# Tuning a nanobody against a Segatella RelE/ParE family toxin

The target is a type II toxin-antitoxin system RelE/ParE family toxin from Segatella.

Target sequence: MEIIWSDMALHQLDGILDYVEEHFGASVSRKTLDDIDSKVGRLLLFPESGTPDYSYSSKLLNDKVLIRHLNIGPNVVYYNIDGEIINIMVIAHYRQSTVTVVKMINRFIEHHTK

Starting nanobody, numbered sequentially along the chain: QVQLVESGGGLVQPGGSLRLSCAASGFPFLLNDRSGMGWFRQAPGQGLEAVAAISLAGGDTYYADSVKGRFTISRDNSKNTLYLQMNSLRAEDTAVYYCAAFEIGALGSTIYIYYWGQGTLVTVSS

The two are predicted to dock like this:
């Protein structure tokens, strides 16, 4: 298994860490990153440990893509499993709307299907 | 000076139970969010499979789908010992079980397994 972060997810992560550093300091931001690293990295051992999102999956452009999520403090990581690859597609705050998250995931799917 | 010593393997009938132990000694206790311990198994002619893991910082537990609900990982920090309680054993659980200590790389890039036990054989057969 291999974990690949989308460009969008990396940008979102940077934004989360910058926000935390600005409001809570560098020490809290580093702990936030360590927590995300730890919980995402366990997918290498247990790729199906995230919660399946059947409702989100039904709203995608490709209805055979099953989305799973991990809750990591106030942040939610959305991923899928494609053979030996775990795609980290989106990381967003738990208050982010379902519509917005589905749009972000569909944007990822479009880039990886042509 | 780090040693992981497994025990508790043996022959058991289907539906039976075993409890595996892993005694750790000389193990560094620099806890961070990426550090963990776990049980891995290898059946004859097959690759290594992660069975269960526990984080050293938060105590979160993780299981392979094939053992979920039947196996329970736990630890006793005062004895520096990791346990695997295996219930409702099936023939497909037959394997050598290894205790391991590991750390997760940045962004989930890799799993670094720093220490392994010698392994203990579990045979589930009539």
């Amino acid at each position: 298994m291999e974990i690949i972060w989308s460009d969008m997810a990396l940008h979102q992560l940077d934004g989360i860490l910058d926000y935390v550093e600005e409001h809570f300091g560098a020490s809290v931001s580093r702990k936030t990153l360590d927590d995300i690293d730890s919980k995402v990295g366990r997918l290498l051992l247990f790729p199906e440990s995230g919660t399946p999102d059947y409702s989100y999956s039904s709203k995608l452009l490709n209805d055979k893509v099953l989305i799973r999520h991990l809750n990591i403090g106030p942040n939610v990581v959305y991923y899928n499993i494609d053979g030996e690859i775990i795609n980290i597609m989106v990381i967003a705050h738990y208050r982010q709307s379902t519509v917005t998250v589905v749009k972000m995931i569909n944007r990822f799917i479009e880039h990886h299907t042509k | 000076q780090v040693q992981l010593v497994e025990s508790g393997g043996g022959l058991v009938q289907p539906g039976g139970s075993l409890r595996l132990s892993c005694a750790a000694s000389g193990f560094p206790f620099l806890l961070n969010d990426r550090s963990g311990m776990g049980w891995f198994r290898q059946a004859p002619g097959q690759g290594l499979e992660a069975v269960a893991a526990i984080s050293l910082a938060g105590g979160d537990t993780y299981y392979a789908d094939s053992v979920k609900g039947r196996f329970t990982i736990s630890r006793d920090n005062s004895k520096n010992t990791l346990y695997l309680q295996m219930n409702s054993l099936r023939a497909e659980d037959t394997a050598v079980y290894y205790c391991a200590a590991f750390e997760i790389g940045a962004l989930g890039s890799t799993i670094y397994i720093y220490y392994w036990g010698q392994g203990t054989l579990v045979t589930v057969s009539s």

Every structure and binding outcome here is a computed prediction, and none has been measured.

## 1. F102V

How does shrinking F102, in the binder's CDR3 loop, change binding when the starting design has no reliable pose? It erodes predicted binding, so the start remains the best design so far. The variant has no reliable pose either, leaving no contacts to explain why.

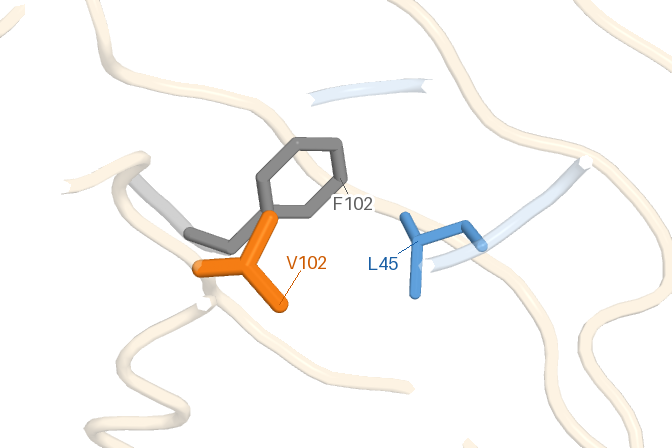
F102V beside target L45, with the old side chain gray, the new one orange and target residues blue. Each close-up shows one of several predicted models, with close polar atoms joined by dashes; the text goes by what most predictions agree on, which may be fewer bonds.

## 2. R34A+I104V

What follows from trimming R34 in CDR1 and I104 in CDR3, whose partners are unknown? Predicted binding is reduced, and both swaps are dropped. The placement stays uncertain, and neither swap can be blamed alone.

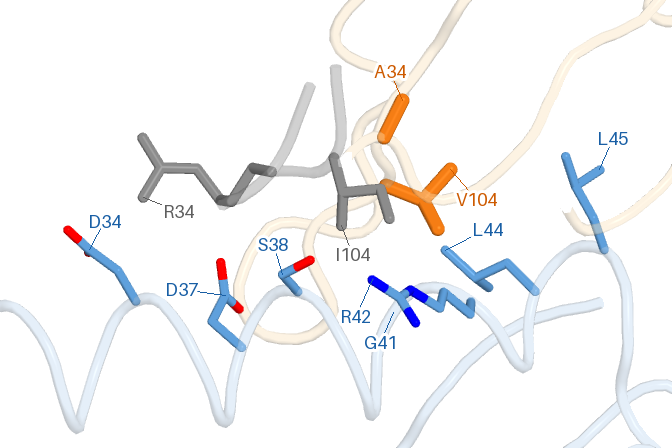
R34A+I104V with target D34, D37, S38, G41, R42, L44 and L45.

## 3. R34D

Does reversing the charge of binder R34, still without a defined partner, improve binding? No, predicted binding declines, and arginine stays. Without a settled pose, the cause is unclear.

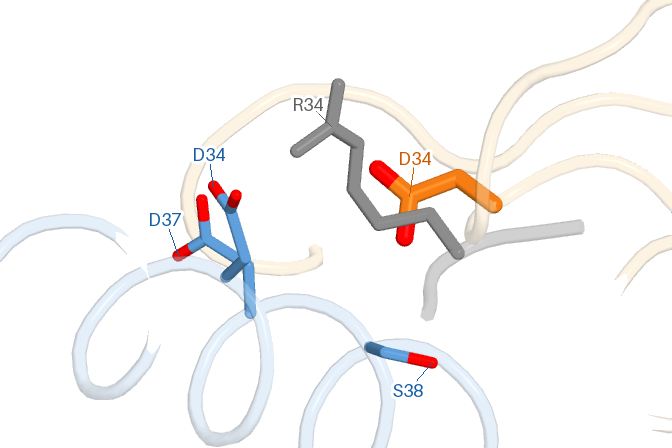
R34D with target D34, D37 and S38.

## 4. G36D+G108M

Does the still unplaced binder become less sticky when G36 in CDR1 and G108 in CDR3 gain side chains? No, it is predicted to become stickier, and both swaps are carried forward.

A defined pose emerges, in which binder D36 forms a salt bridge with target R42 and rests against target F46. Binder M108 makes no lasting contact. That suggests the aspartate matters, although the two swaps are never tested apart.

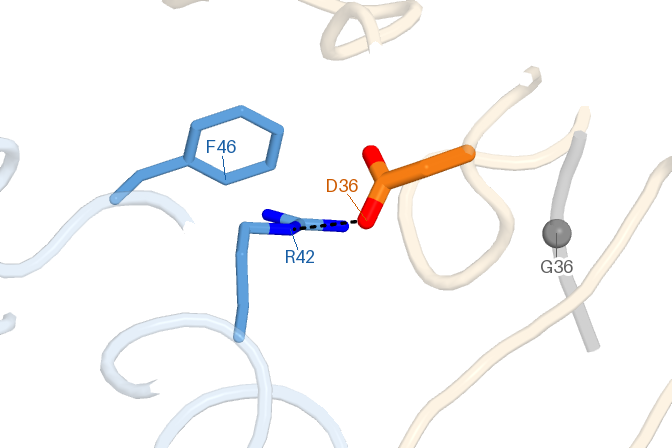
G36D with target R42 and F46.

## 5. D33I

Binder D33, in CDR1, forms a salt bridge with target K39. How does a hydrophobic isoleucine there change binding? It greatly boosts predicted binding, giving a new best design so far.

The pose shifts, and binder I33 lies against target D35. Binder R34 gains salt bridges with target D34 and D37, while framework F40 meets target L45. Binder S55 and D60 leave target F46, and binder Y62 leaves target L45. Removing a negative charge near this acidic stretch of helix may allow a better overall fit, worth more than the lost salt bridge.

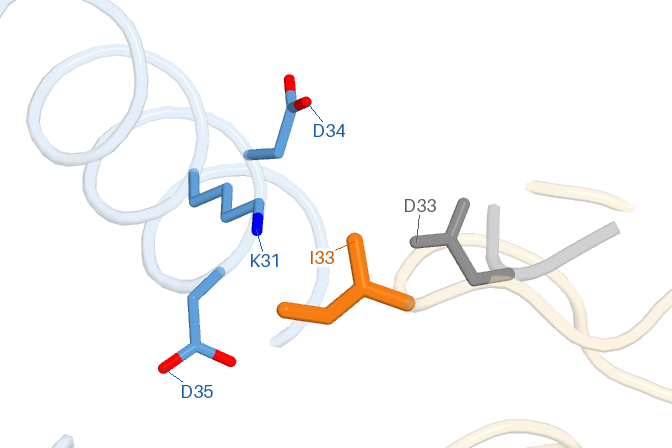
D33I with target K31, D34 and D35, the earlier binder overlaid on the variant's pose.

## 6. G105R

Binder G105, in CDR3, only grazes target D37, G41 and L44. What is the consequence of putting arginine there? Predicted binding is enhanced, and the swap is kept.

The arginine merely brushes target D37, so direct contacts explain little. Its positive charge may suit the acidic surface nearby.

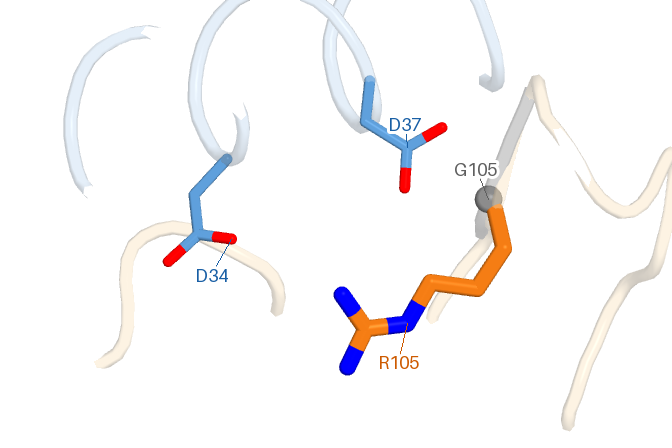
G105R with target D34 and D37.

## 7. S55R+A106R

Binder S55, in CDR2, skims target R42. Binder A106, in CDR3, nestles against target W5, D37 and V40, with backbone hydrogen bonds to W5 and D37. Does arginine at both positions improve binding? No, predicted binding declines sharply, and the pair is discarded.

The binder no longer has a dependable pose. Crowding at 106 or repulsion between binder R55 and target R42 could each contribute.

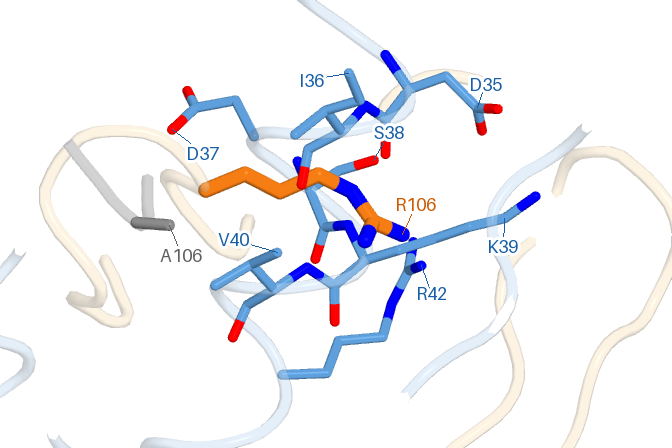
A106R overlaid on the earlier design's pose, with target residues including D37, V40 and R42.

## 8. Y62G+F102I

Binder Y62, in CDR2, hydrogen-bonds to target R42 and leans on both R42 and F46, while binder F102 covers target L45. Is the binder less sticky without these rings? Yes, it is predicted to be less sticky, so both rings stay.

The glycine hardly reaches target F46, and the isoleucine hardly reaches target L45. Packing also disappears between binder D36 and target R42, and between binder I104 and target L44 and L45. Poorer coverage of this hydrophobic patch is the likely cost, though each swap's share is unknown.

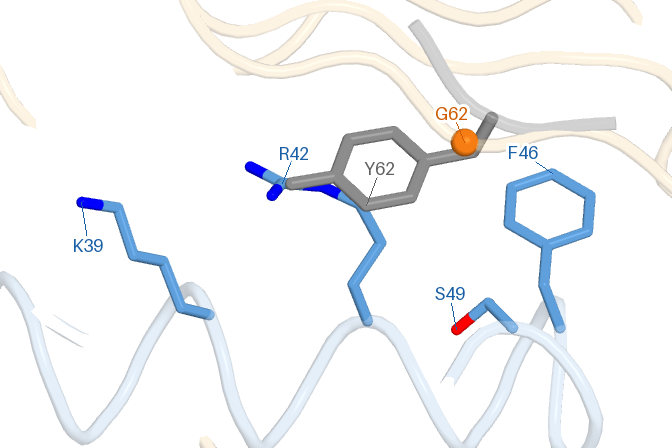
Y62G with target K39, R42, F46 and S49.

## 9. A106S+L107A

Binder A106 sits against target W5, D37 and V40, and its neighbour L107 against target W5, L13 and D37. How do a polar serine and a short alanine change binding? They severely erode predicted binding and are not kept.

The serine touches target I3 and V40 and hydrogen-bonds to W5 and D37, but the alanine only skims those last two. New packing, from binder R34 to target D37 and binder S109 to target E2, does not compensate. Losing leucine's hydrophobic bulk, burying a hydroxyl, or both may be responsible.

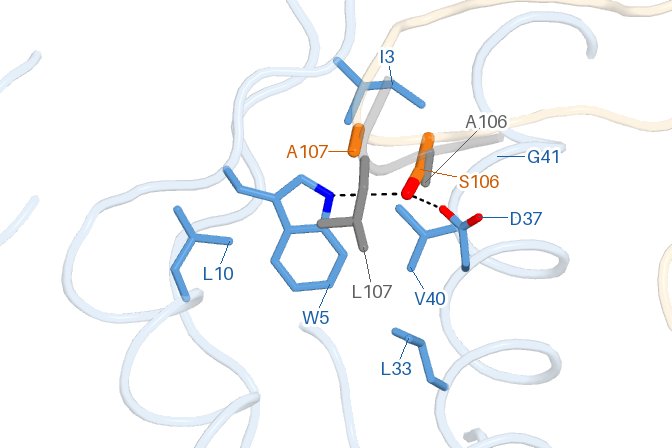
A106S+L107A with target residues including I3, W5, D37 and V40.

## 10. A53V

Binder A53, in CDR2, touches target F46. What comes of enlarging it to valine? Predicted binding is essentially unaltered, so alanine stays.

Valine still meets target F46, while binder D36 loses its packing against target R42 and binder I104 leaves target L44. Any benefit of the added bulk may be offset by these losses.

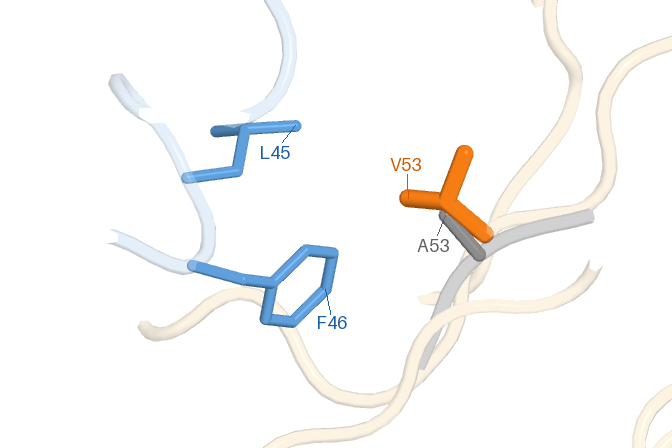
A53V with target L45 and F46.

## 11. S55A+I104V

Binder S55 lightly touches target R42, and binder I104 spans target G41, R42, L44 and L45. Does trimming both improve on the best design so far? Yes, predicted binding improves, and both swaps are carried forward.

Binder A55 still only skims target R42, while binder V104 now lies against target S38, G41 and R42. Valine may fit this part of the helix more neatly, but the gain belongs to the pair. I104V also appeared in the losing second variant, with a different partner and background.

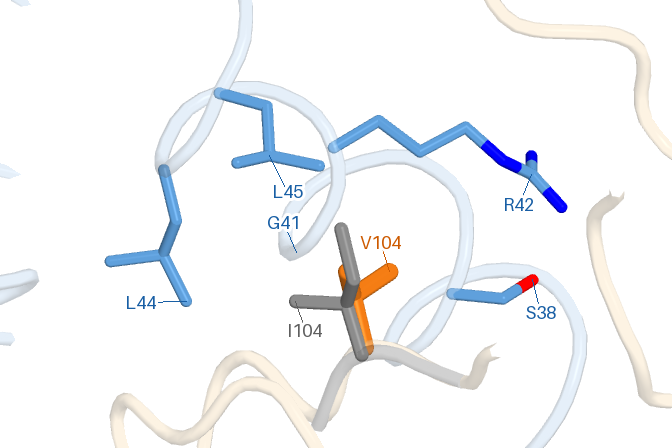
I104V with target S38, G41, R42, L44 and L45.

## 12. A55E

Binder A55 has only a glancing contact with target R42. Does glutamate there make the binder less sticky? No, it is predicted to be about equally sticky, and alanine is retained.

The glutamate forms salt bridges with target K39 and R42, and binder D60 also pairs with target K39. The cost of pulling charged groups out of water may cancel their attraction.

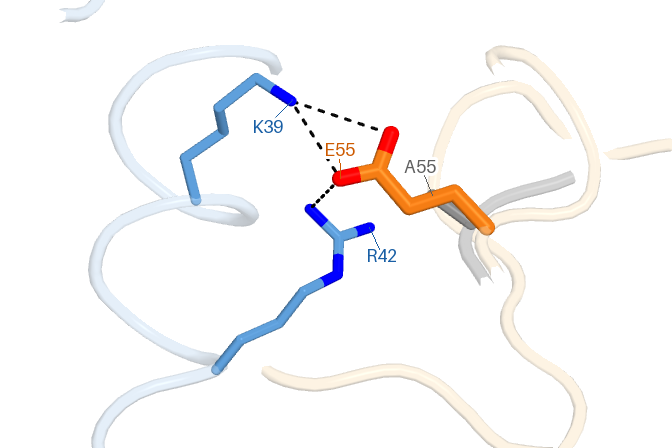
A55E with target K39 and R42.

## 13. I111V

Binder I111, in CDR3, rests on target L44 and L45. How does shortening it change binding? It leaves predicted binding about as it is, and isoleucine stays.

Valine reaches the same leucines, which suggests the extra methyl group adds little.

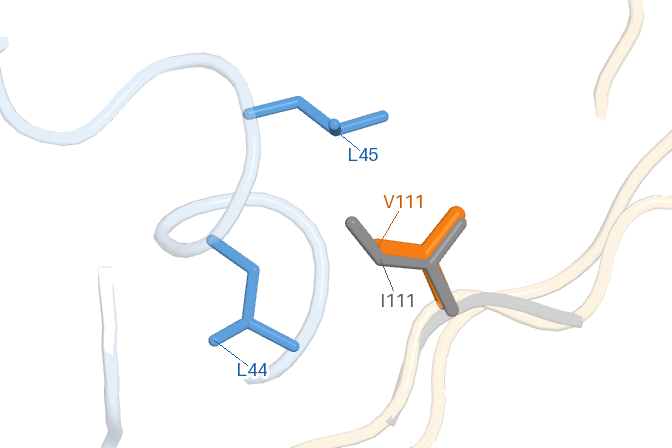
I111V with target L44 and L45.

## 14. A106Y

Binder A106 fits against target W5, D37 and V40. What is the consequence of placing tyrosine there? Predicted binding is greatly reduced, and the swap is dropped.

Tyrosine touches the same residues plus target I3 and hydrogen-bonds to target W5, while binder K68 gains a hydrogen bond to the backbone of target E48. However, binder L107 loses target W5 and L13, and binder V104 loses target S38. The ring probably wedges its neighbours out of place.

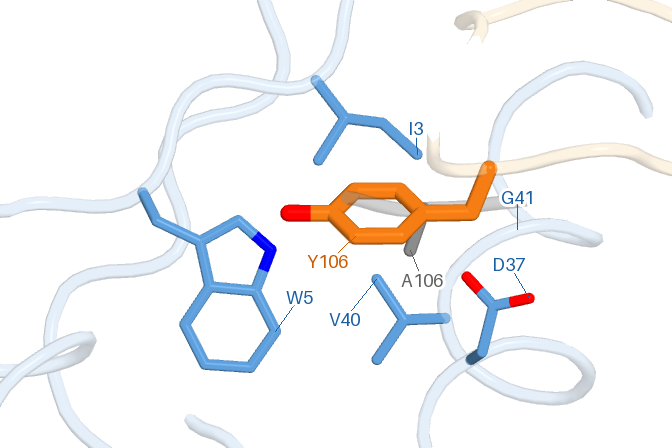
A106Y with target I3, W5, D37, V40 and G41.

## 15. Y62L+A106P

Binder Y62 engages target R42 and F46, and the backbone of binder A106 hydrogen-bonds to target W5 and D37. Do leucine and proline improve binding? No, predicted binding falls steeply, and neither is kept.

No reliable pose remains. Proline lacks a backbone NH and constrains the loop, while leucine lacks tyrosine's ring and hydroxyl, so either could be at fault.

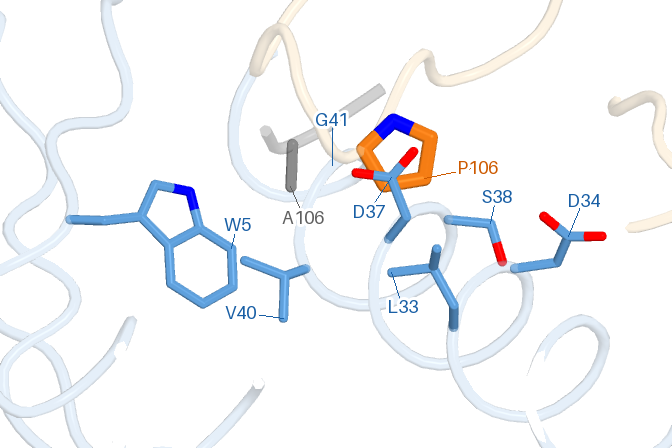
A106P overlaid on the earlier design's pose, with target residues including W5, D37 and V40.

## 16. S109E

Binder S109, in CDR3, touches target I3 and hydrogen-bonds to its backbone. Is the binder less sticky with glutamate there? Yes, it is predicted to be far less sticky, so serine stays.

Glutamate keeps the hydrogen bond but brings its negative charge close to target E2. Binder A106 loses its backbone bond to target W5, and binder V104 trades target S38 for L45. Repulsion plausibly disturbs the whole loop.

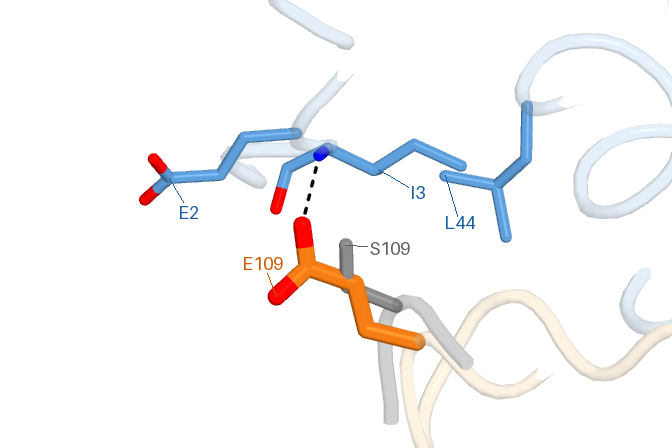
S109E with target E2, I3 and L44.

## 17. A55L

Binder A55 scarcely reaches target R42. How does the longer leucine change binding? It erodes predicted binding and is set aside.

Leucine does press against target R42. It may shield that charge from water without offering the compensating salt bridge that glutamate does.

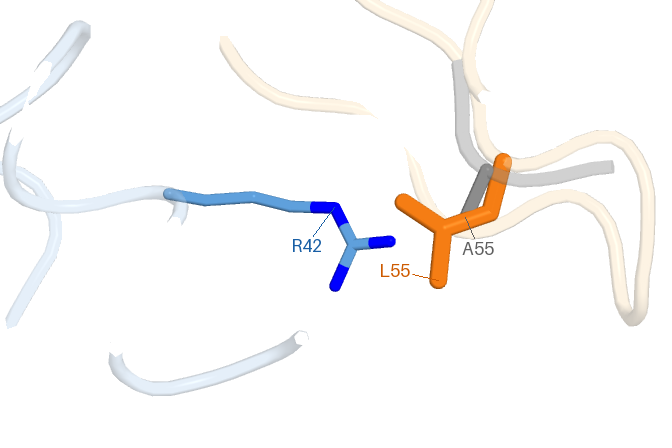
A55L with target R42.

## 18. L56V

Binder L56, in CDR2, has no consistent contact with the target. What follows from swapping it for valine? Predicted binding is practically unaltered, and leucine stays.

Valine makes no lasting contact either, as expected for a position outside the interface.

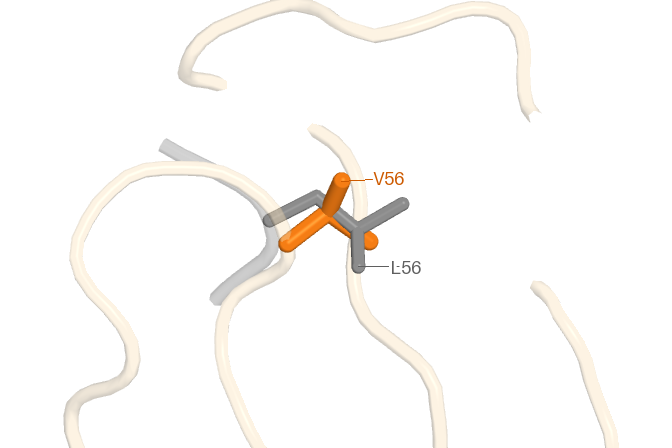
L56V, with no target residue close enough to be drawn.

## 19. F102E

Binder F102 lies against target L45. Does glutamate there improve binding? No, predicted binding declines heavily, and phenylalanine is retained.

Glutamate only grazes target L45. Binder V104 and S109 lose their packing against target S38 and I3 respectively, and binder A106 loses its backbone bond to target W5. The ring probably both covers the leucine and supports CDR3, consistent with the earlier losses in variants carrying valine or isoleucine here.

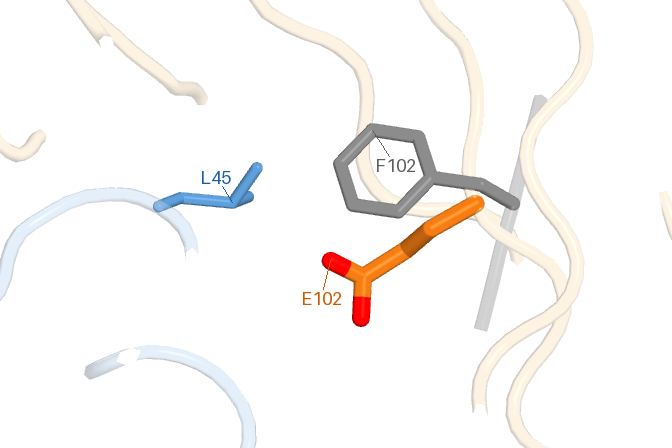
F102E with target L45.

## What this target wants from a binder

The best design overall is variant 11, which carries D33I+G36D+S55A+I104V+G105R+G108M. It has a confidently modelled interface and is predicted to bind far better than the start.

Final sequence: QVQLVESGGGLVQPGGSLRLSCAASGFPFLLNIRSDMGWFRQAPGQGLEAVAAIALAGGDTYYADSVKGRFTISRDNSKNTLYLQMNSLRAEDTAVYYCAAFEVRALMSTIYIYYWGQGTLVTVSS

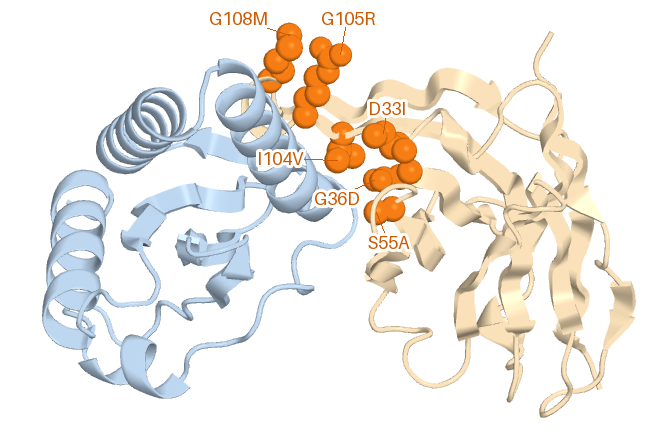
The final complex, with the target pale blue, the binder pale orange and side chains that differ from the start as orange spheres.

The predictions favor a CDR3 that fits closely against the target's helix and neighbouring strand. A small alanine at 106 lets the backbone hydrogen-bond to target W5 and D37, while hydrophobic L107 reaches target W5 and L13. Compact V104 lies along target S38, G41 and R42, and small, neutral S109 bonds to the backbone of target I3.

They also favor hydrophobic cover for target L44, L45 and F46. The binder supplies this through aromatic F40, Y62 and F102, together with A50, A53 and I111. Valine is tolerated at 53 and 111.

Charges fare well where they complement the helix, with binder R34 facing target D34 and binder D36 facing target R42. Isoleucine is preferred over aspartate at binder position 33, and arginine over glycine at 105, although neither is a main contact in the final interface. Alanine suffices at 55, where added salt bridges bring no predicted gain.

The predictions argue against bulk at binder position 106, negative charge at 102 or 109, and leucine at 55. Paired swaps also suggest caution about replacing Y62, shortening L107, or putting serine or proline at 106.